The target was a FAS1-like dehydratase domain-containing protein from Actinomycetes, possibly just one domain of it. The site spanned a largely nonpolar group of helices, an exposed strand edge and neighboring loops.

Target sequence: MTDPWPGLDQPPEWQLPAAVTVEVTREAVHRFAIATGALSPLHHDVAEARAAGHPDLLAPRYFFVSLGLAMDQDRPRAELSQGGIALSDPLARHRVVAGETSVQWNGDIHAGDRIVITRTFIEQLHKEARSGPFDLYRFVRTYAKGDEVLVREHYARIAR

Starting minibinder, 63 residues: MTLPPPRYFRKKDKDGKERLVMELTRGNTITRLFFSIKEDTLTVSYYDPRKDTRLIIKYKESN

The two are predicted to dock like this:
Amino acid sequence: MTDPWPGLDQPPEWQLPAAVTVEVTREAVHRFAIATGALSPLHHDVAEARAAGHPDLLAPRYFFVSLGLAMDQDRPRAELSQGGIALSDPLARHRVVAGETSVQWNGDIHAGDRIVITRTFIEQLHKEARSGPFDLYRFVRTYAKGDEVLVREHYARIAR
Amino acid sequence: MTLPPPRYFRKKDKDGKERLVMELTRGNTITRLFFSIKEDTLTVSYYDPRKDTRLIIKYKESN
């Protein structure tokens, strides 16, 4: 038996792991830093970054968010801002809001890196509140260079 | 799979406050996300006009 769920329906696509690969460019790091007001020359000047021990421009602390949100654009339009849930699914709620997102930084992202972004479904919980029932969907997104996970992002979406 | 790179720029809102914009493009669809960074906390907001809803994502460091 090679089916991990014998006698059960296949899980919906959004519960399956998803991955994309992105290349981090100097221009992306530089522009993100300008836009976010990150003035350190480590984000703007390769010679300064290398003098400080970096292989190339250092991405600002929150640069990974732009990569993760761009990953959400790889699905039908309605789900891109929803963290990977396909809202065209007949079971999807009409409204989706974000829950809290927790981040663990374990390493730096630099220009020239080839980052694999992996999204893994953790759980769906059905909950009751005074305003009515809702579902909580939890995911983990990792940002890895080779075998090294540089950032781990735990996020949730709430569907009513 | 390779995605089109985002565009980043600054825009002032109707109150004159400067906001960071990340623009994502897929086909003919453009999605704009607004970034606000204060004291190492990032808040991202996105308004979906089709659903008349606003998604707000707040990022916090975990232990």

All structures and binding changes described here were predicted by computation, not observed in experiments.

At the start, the binder laid side chains from its sheet against the target's helices, while its fifth strand paired with the backbone of target Thr101 and Val103. Each mutant was built on, and compared with, the best design so far, called the incumbent.

The first mutant put glutamine in place of Tyr8, methionine in place of Arg50 and valine in place of Ile56. On the binder's first strand, Tyr8 had packed against target Arg31, Phe32 and Ser66, hydrogen-bonding to the serine. Arg50 had sat near the target's like-charged Arg77, and Ile56 had grazed its Ala98. Predicted affinity fell. Gln8 made only glancing contacts, the other new residues made no steady ones, and the binder shifted. Losing the aromatic ring was a plausible cause, though not isolated here.

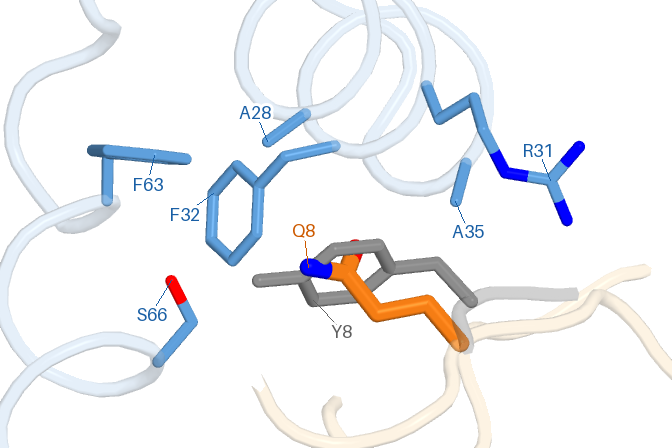
Glutamine (orange) in place of Tyr8 (gray), with target residues including Arg31, Phe32 and Ser66 in blue. Each close-up shows one of several predicted models, with close polar atoms joined by dashes; the text goes by what most predictions agree on, which may be fewer bonds.

The second mutant had arginine in place of Phe9, which had lacked steady target contact, and phenylalanine in place of Leu33, which had brushed target Leu69 from the third strand. It was predicted to bind better and became the incumbent. Phe33 rested against target Leu69 and Gln73, while Arg9 scarcely reached target Ala35. The larger ring probably covered the helix more fully, although the edits were not tested separately.

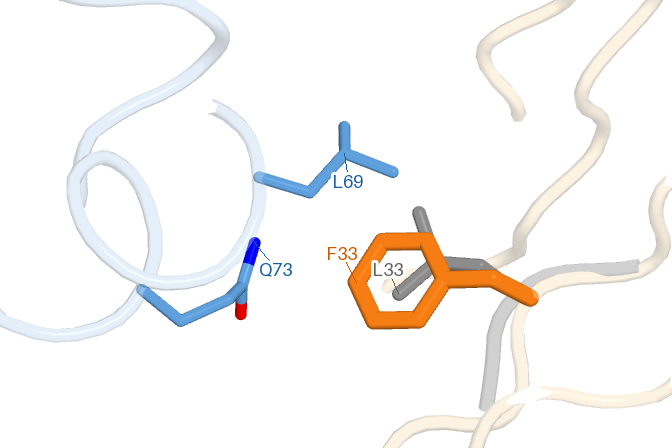
Phenylalanine in place of Leu33, beside target Leu69 and Gln73.

Next came glycine in place of Met1, glutamine in place of Thr53 and alanine in place of Ser62. Met1 had skimmed target Val20, Thr21 and Asp74, Thr53 had grazed target Val96, and Ser62 had bonded to target Val103 through both backbone and side chain. Predicted affinity rose, and all three edits were kept. Gln53, on the fifth strand, lay against target Arg95 and hydrogen-bonded to the Val96 backbone. Ala62 retained the backbone pairing, and Gly1 touched little. Glutamine's longer reach may have helped, but the credit belonged to the set.

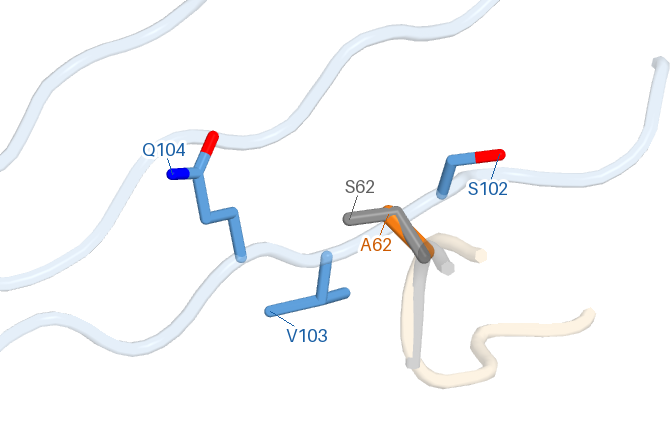
Alanine in place of Ser62, with target Ser102, Val103 and Gln104.

The fourth mutant carried leucine in place of Arg10, methionine in place of Lys51 and asparagine in place of Glu61. Arg10 and Lys51 had hydrogen-bonded to the target backbone at Ile34 and Leu91, respectively, and Glu61 had formed a salt bridge with target Arg61. Predicted affinity stayed about level, so the incumbent remained. Those polar links disappeared, but Met51 packed against target Leu91 and Val96, and binder Leu3 gained a backbone bond to target Thr21, perhaps compensating.

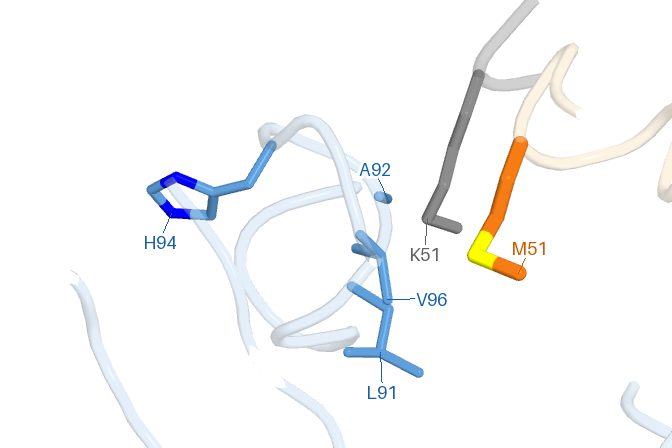
Methionine in place of Lys51, near target Leu91, His94 and Val96.

Histidine in place of Lys51 was then tried alone. Besides its hydrogen bond, this loop lysine had leaned on target His94 and Val96. The edit was predicted to be tolerated, without advantage, and was not kept. Histidine preserved the bond and contacted target Leu91, Ala92 and Val96, apparently an even exchange.

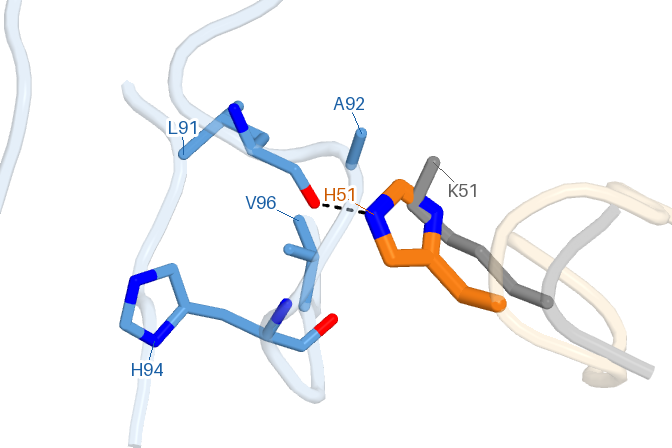
Histidine in place of Lys51, among target Leu91, Ala92, His94 and Val96.

Another mutant put methionine in place of Arg9, which had only grazed target Ala35. It was predicted to bind much like the incumbent, which stayed. Methionine made the same faint contact, suggesting that the positive charge there mattered little.

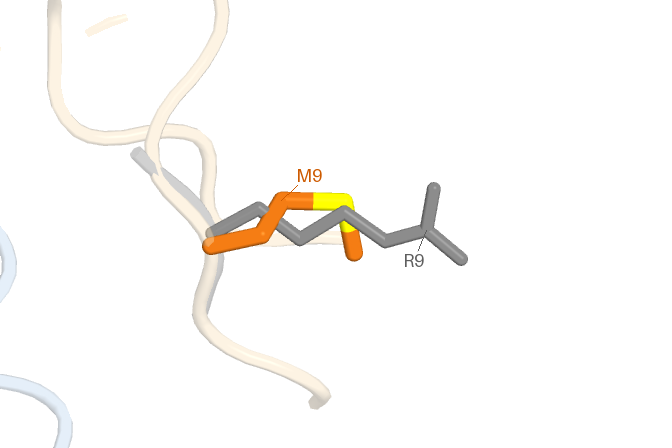
Methionine in place of Arg9, with no target residue near enough to be shown.

Alanine in place of Arg50 shortened a loop side chain that had rested on target Leu80. Predicted affinity hardly moved, and the edit was set aside. Alanine had no lasting target contact, so the arginine's packing seemed dispensable.

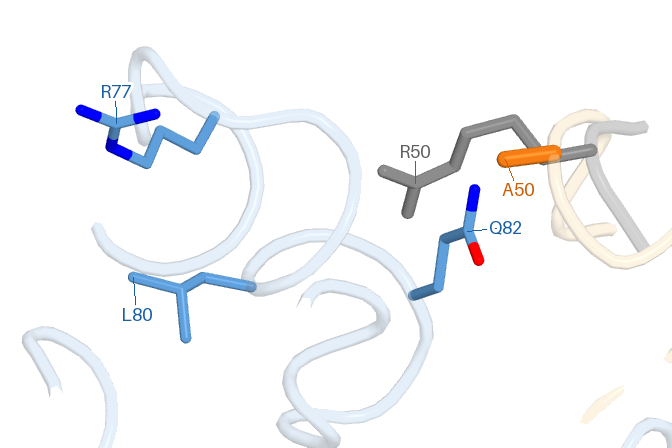
Alanine in place of Arg50, with target Arg77, Leu80 and Gln82.

The eighth mutant combined methionine in place of Leu3, tyrosine in place of Leu20 and isoleucine in place of Tyr59. Leu3 had occupied a target patch including Val20, Val22 and Met71. Leu20 had met target Phe32, Ala35 and Thr36, and Tyr59 had touched target Tyr62, Val65, Thr101 and Val103. The combination was predicted to be neutral and was not adopted. Met3 added target Leu67 and a backbone bond to Thr21, Tyr20 lay against target Arg31, Ile34 and Ala35, and Ile59 kept only Val65 and Thr101 as partners. Gains and losses may have canceled.

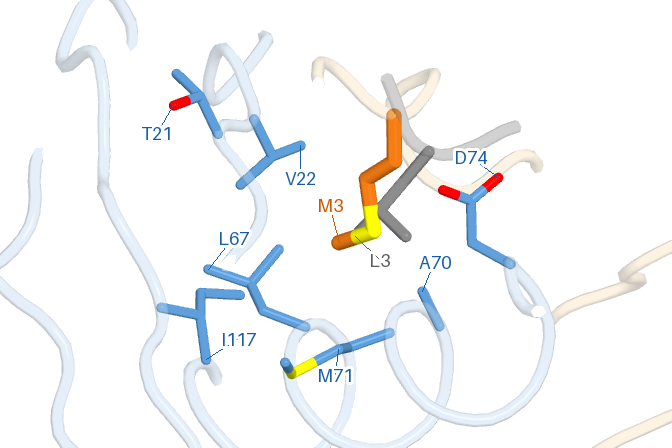
Methionine in place of Leu3, with target Thr21, Val22, Leu67 and Met71.

Arginine in place of Leu24 altered a second-strand residue that had packed against target Ala70 and Gln73. This was predicted to be damaging, and leucine stayed. Arginine kept both contacts and even added a salt bridge to target Asp74, so the contacts alone did not explain the result. Possibly the bridge failed to repay the cost of stripping water from a charged group.

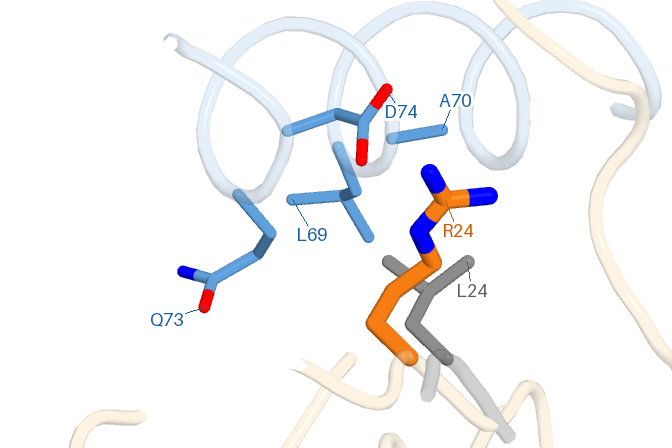
Arginine in place of Leu24, beside target Ala70, Gln73 and Asp74.

The tenth mutant had glutamate in place of Tyr8, whose target partners had been Ala28, Arg31, Phe32 and Ser66. It was predicted to bind worse and was discarded. Glutamate merely brushed Arg31 and Phe32, forming no salt bridge. Like glutamine earlier, it probably could not replace the broad packing surface of a ring.

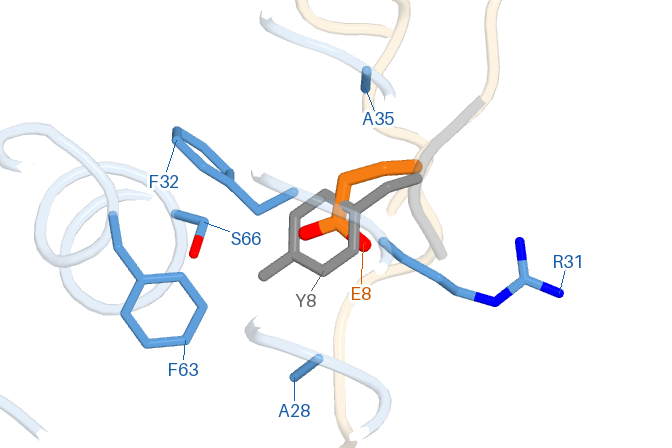
Glutamate in place of Tyr8, with target Ala28, Arg31, Phe32 and Ser66.

Serine in place of Lys51 again changed the residue that had reached target Leu91, His94 and Val96. Predicted affinity was essentially unchanged, and the incumbent stood. Serine gave up those contacts and hydrogen-bonded to target Gln82. This loop position evidently accommodated quite different side chains.

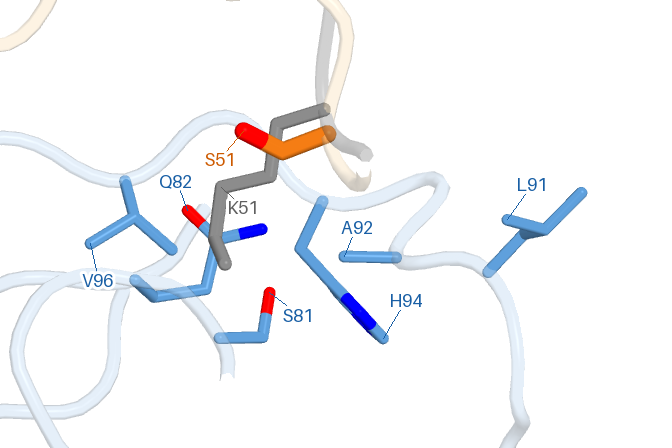
Serine in place of Lys51, with target Gln82, Leu91, His94 and Val96.

Alanine in place of Leu20 trimmed a second-strand side chain that had contacted target Phe32, Ala35 and Thr36. The edit was predicted to be advantageous and was carried forward. Alanine still met Ala35 and Thr36 of the target, while farther away binder Ala62 gained contact with target Gln104. The local contacts offered no clear explanation, though a smaller residue might have let the sheet settle more comfortably.

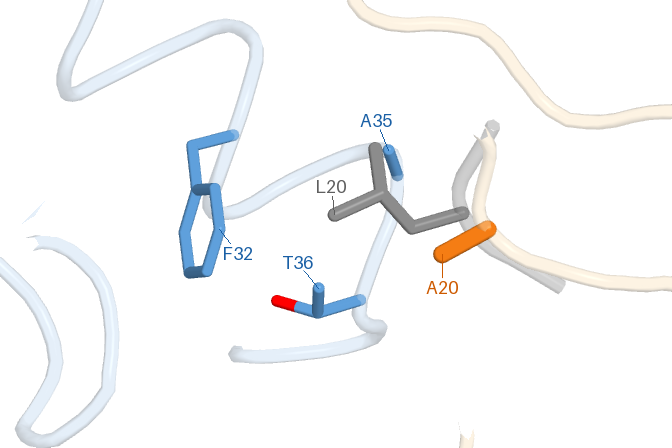
Alanine in place of Leu20, facing target Phe32, Ala35 and Thr36.

The following mutant put valine in place of Ala20, phenylalanine in place of Leu24 and threonine in place of Lys58. Ala20 had touched target Ala35 and Thr36, Leu24 had touched target Ala70 and Gln73, and Lys58 had paired with the backbone of target Thr101. Predicted binding was similar, and none was retained. Val20 lost target Thr36, Phe24 added target Leu69, and Thr58 kept the pairing, which did not involve the side chain. Packing seemed to have been redistributed rather than improved.

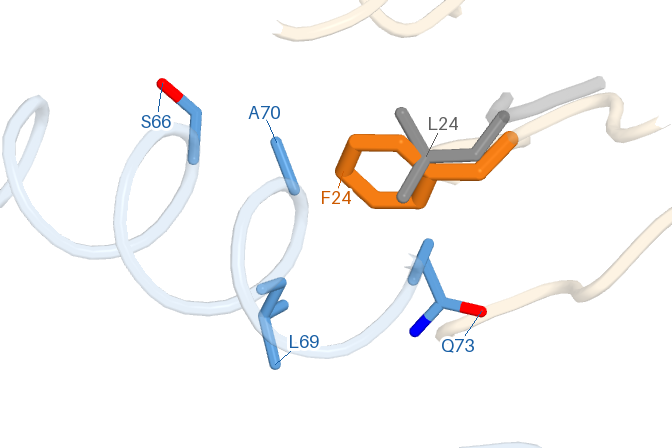
Phenylalanine in place of Leu24, with target Leu69, Ala70 and Gln73.

Then came asparagine in place of Arg50, glutamate in place of Lys51 and arginine in place of Lys60. In this incumbent, Arg50 had grazed target Ala92, Lys51 had bonded to the backbone of target Leu91 and Ala92, and Lys60 had formed a salt bridge with target Glu100. The set was predicted to be tolerated but did not displace the incumbent. Both loop residues largely disengaged, while Arg60 preserved the bridge and strand pairing. The loop contacts again appeared expendable.

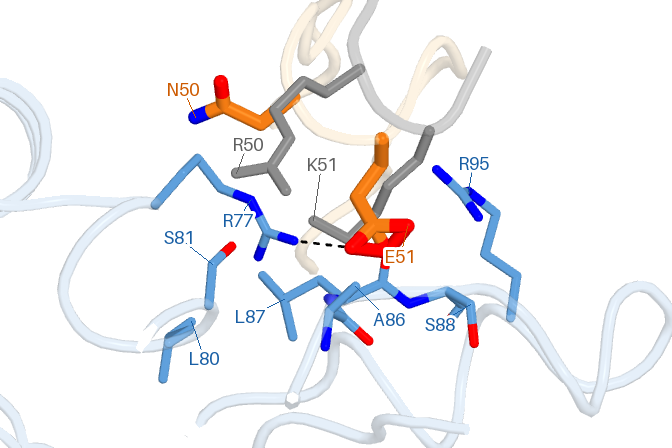
Glutamate in place of Lys51 and asparagine in place of Arg50, with target Arg77, Leu80, Leu87 and Arg95.

The fifteenth mutant had phenylalanine in place of Tyr59 and arginine in place of Glu61. Tyr59 had lain among target Tyr62, Val65, Thr101 and Val103, while Glu61 had paired with target Arg61 and rested on Trp105. Predicted affinity held steady, leaving the incumbent in place. Phe59 reproduced the tyrosine's contacts, suggesting that the hydroxyl was unnecessary. The new arginine faced a like charge but still touched target Trp105; surrounding water may have softened the repulsion.

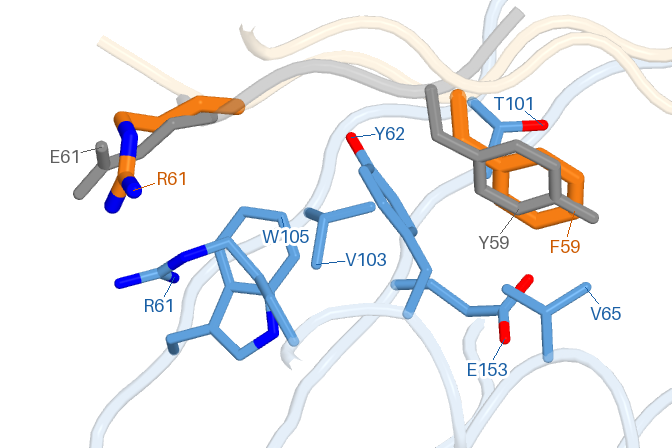
Phenylalanine in place of Tyr59 and arginine in place of Glu61, with the target's Arg61, Tyr62, Val103 and Trp105.

Glutamate in place of Arg10 was paired with methionine in place of Phe33. Arg10 had bonded to the backbone of target Ala35, and Phe33 had covered target Leu69 and Gln73. The mutant was predicted to bind about equally well and was not kept. Glu10 formed a salt bridge with target Arg31, and Met33 retained both of the ring's partners. Binder Tyr8 lost contact with target Ala28 and Ser66, which the new bridge may have helped offset.

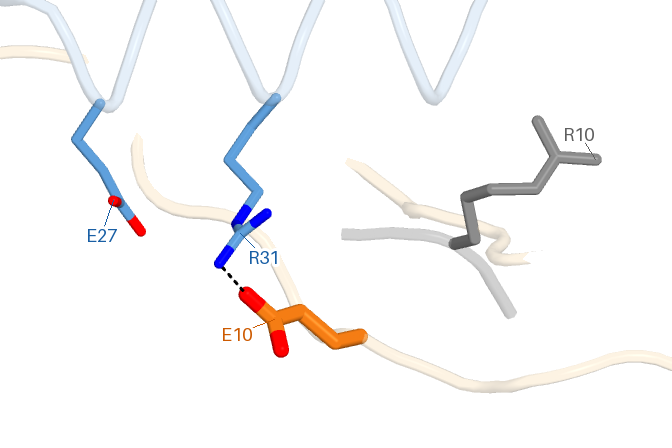
Glutamate in place of Arg10, near target Glu27 and Arg31, with the earlier binder overlaid on the new pose.

Isoleucine in place of Thr29 changed a third-strand residue that had made no steady target contact. Predicted affinity showed no real change, and threonine stayed. Isoleucine did not engage the target either, which probably explained the indifference.

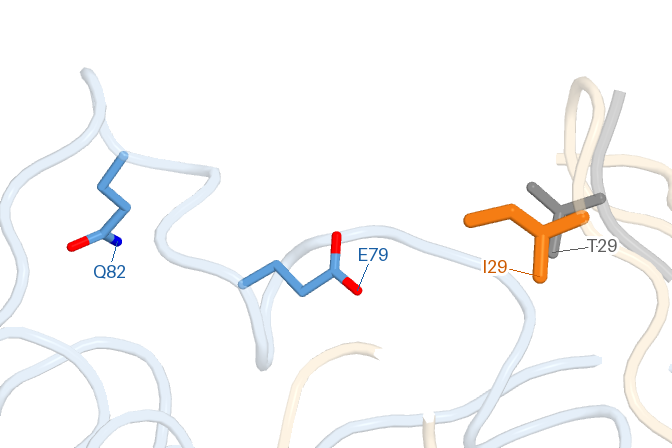
Isoleucine in place of Thr29, with target Glu79 and Gln82.

The best design overall was the twelfth mutant, predicted to bind far better than the start, with a confidently modeled interface. It had acquired Gly1, Arg9, Ala20, Phe33, Gln53 and Ala62.

Final sequence: GTLPPPRYRRKKDKDGKERAVMELTRGNTITRFFFSIKEDTLTVSYYDPRKDQRLIIKYKEAN

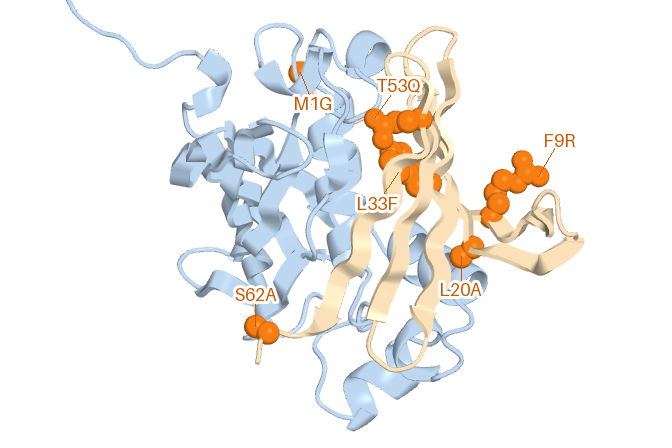
The final complex, with the target pale blue, the binder pale orange and side chains differing from the start as orange spheres.

Against the target's helices, the predictions favored a mostly nonpolar binder face: an aromatic ring at position 8, a small residue such as alanine at 20, a hydrophobic one at 24, and probably a large hydrophobic one at 33. Tyr8's ring seemed more important than its hydrogen bond to target Ser66, which several neutral mutants lost. Binder Leu3 extended this face, as did Met22, Phe35, Ile37 and Leu42, four residues that were never edited.

Along the target's strand edge, the favored designs kept backbone pairing through binder positions 58, 60 and 62, with an aromatic residue at 59, a positive one at 60 facing target Glu100, and glutamine at 53, although no mutant isolated these contributions. Binder positions 29, 50, 51 and 61 appeared permissive. The predictions argued against trading Tyr8 for a flexible polar side chain, or Leu24 for arginine, even with an opposite charge nearby on the target.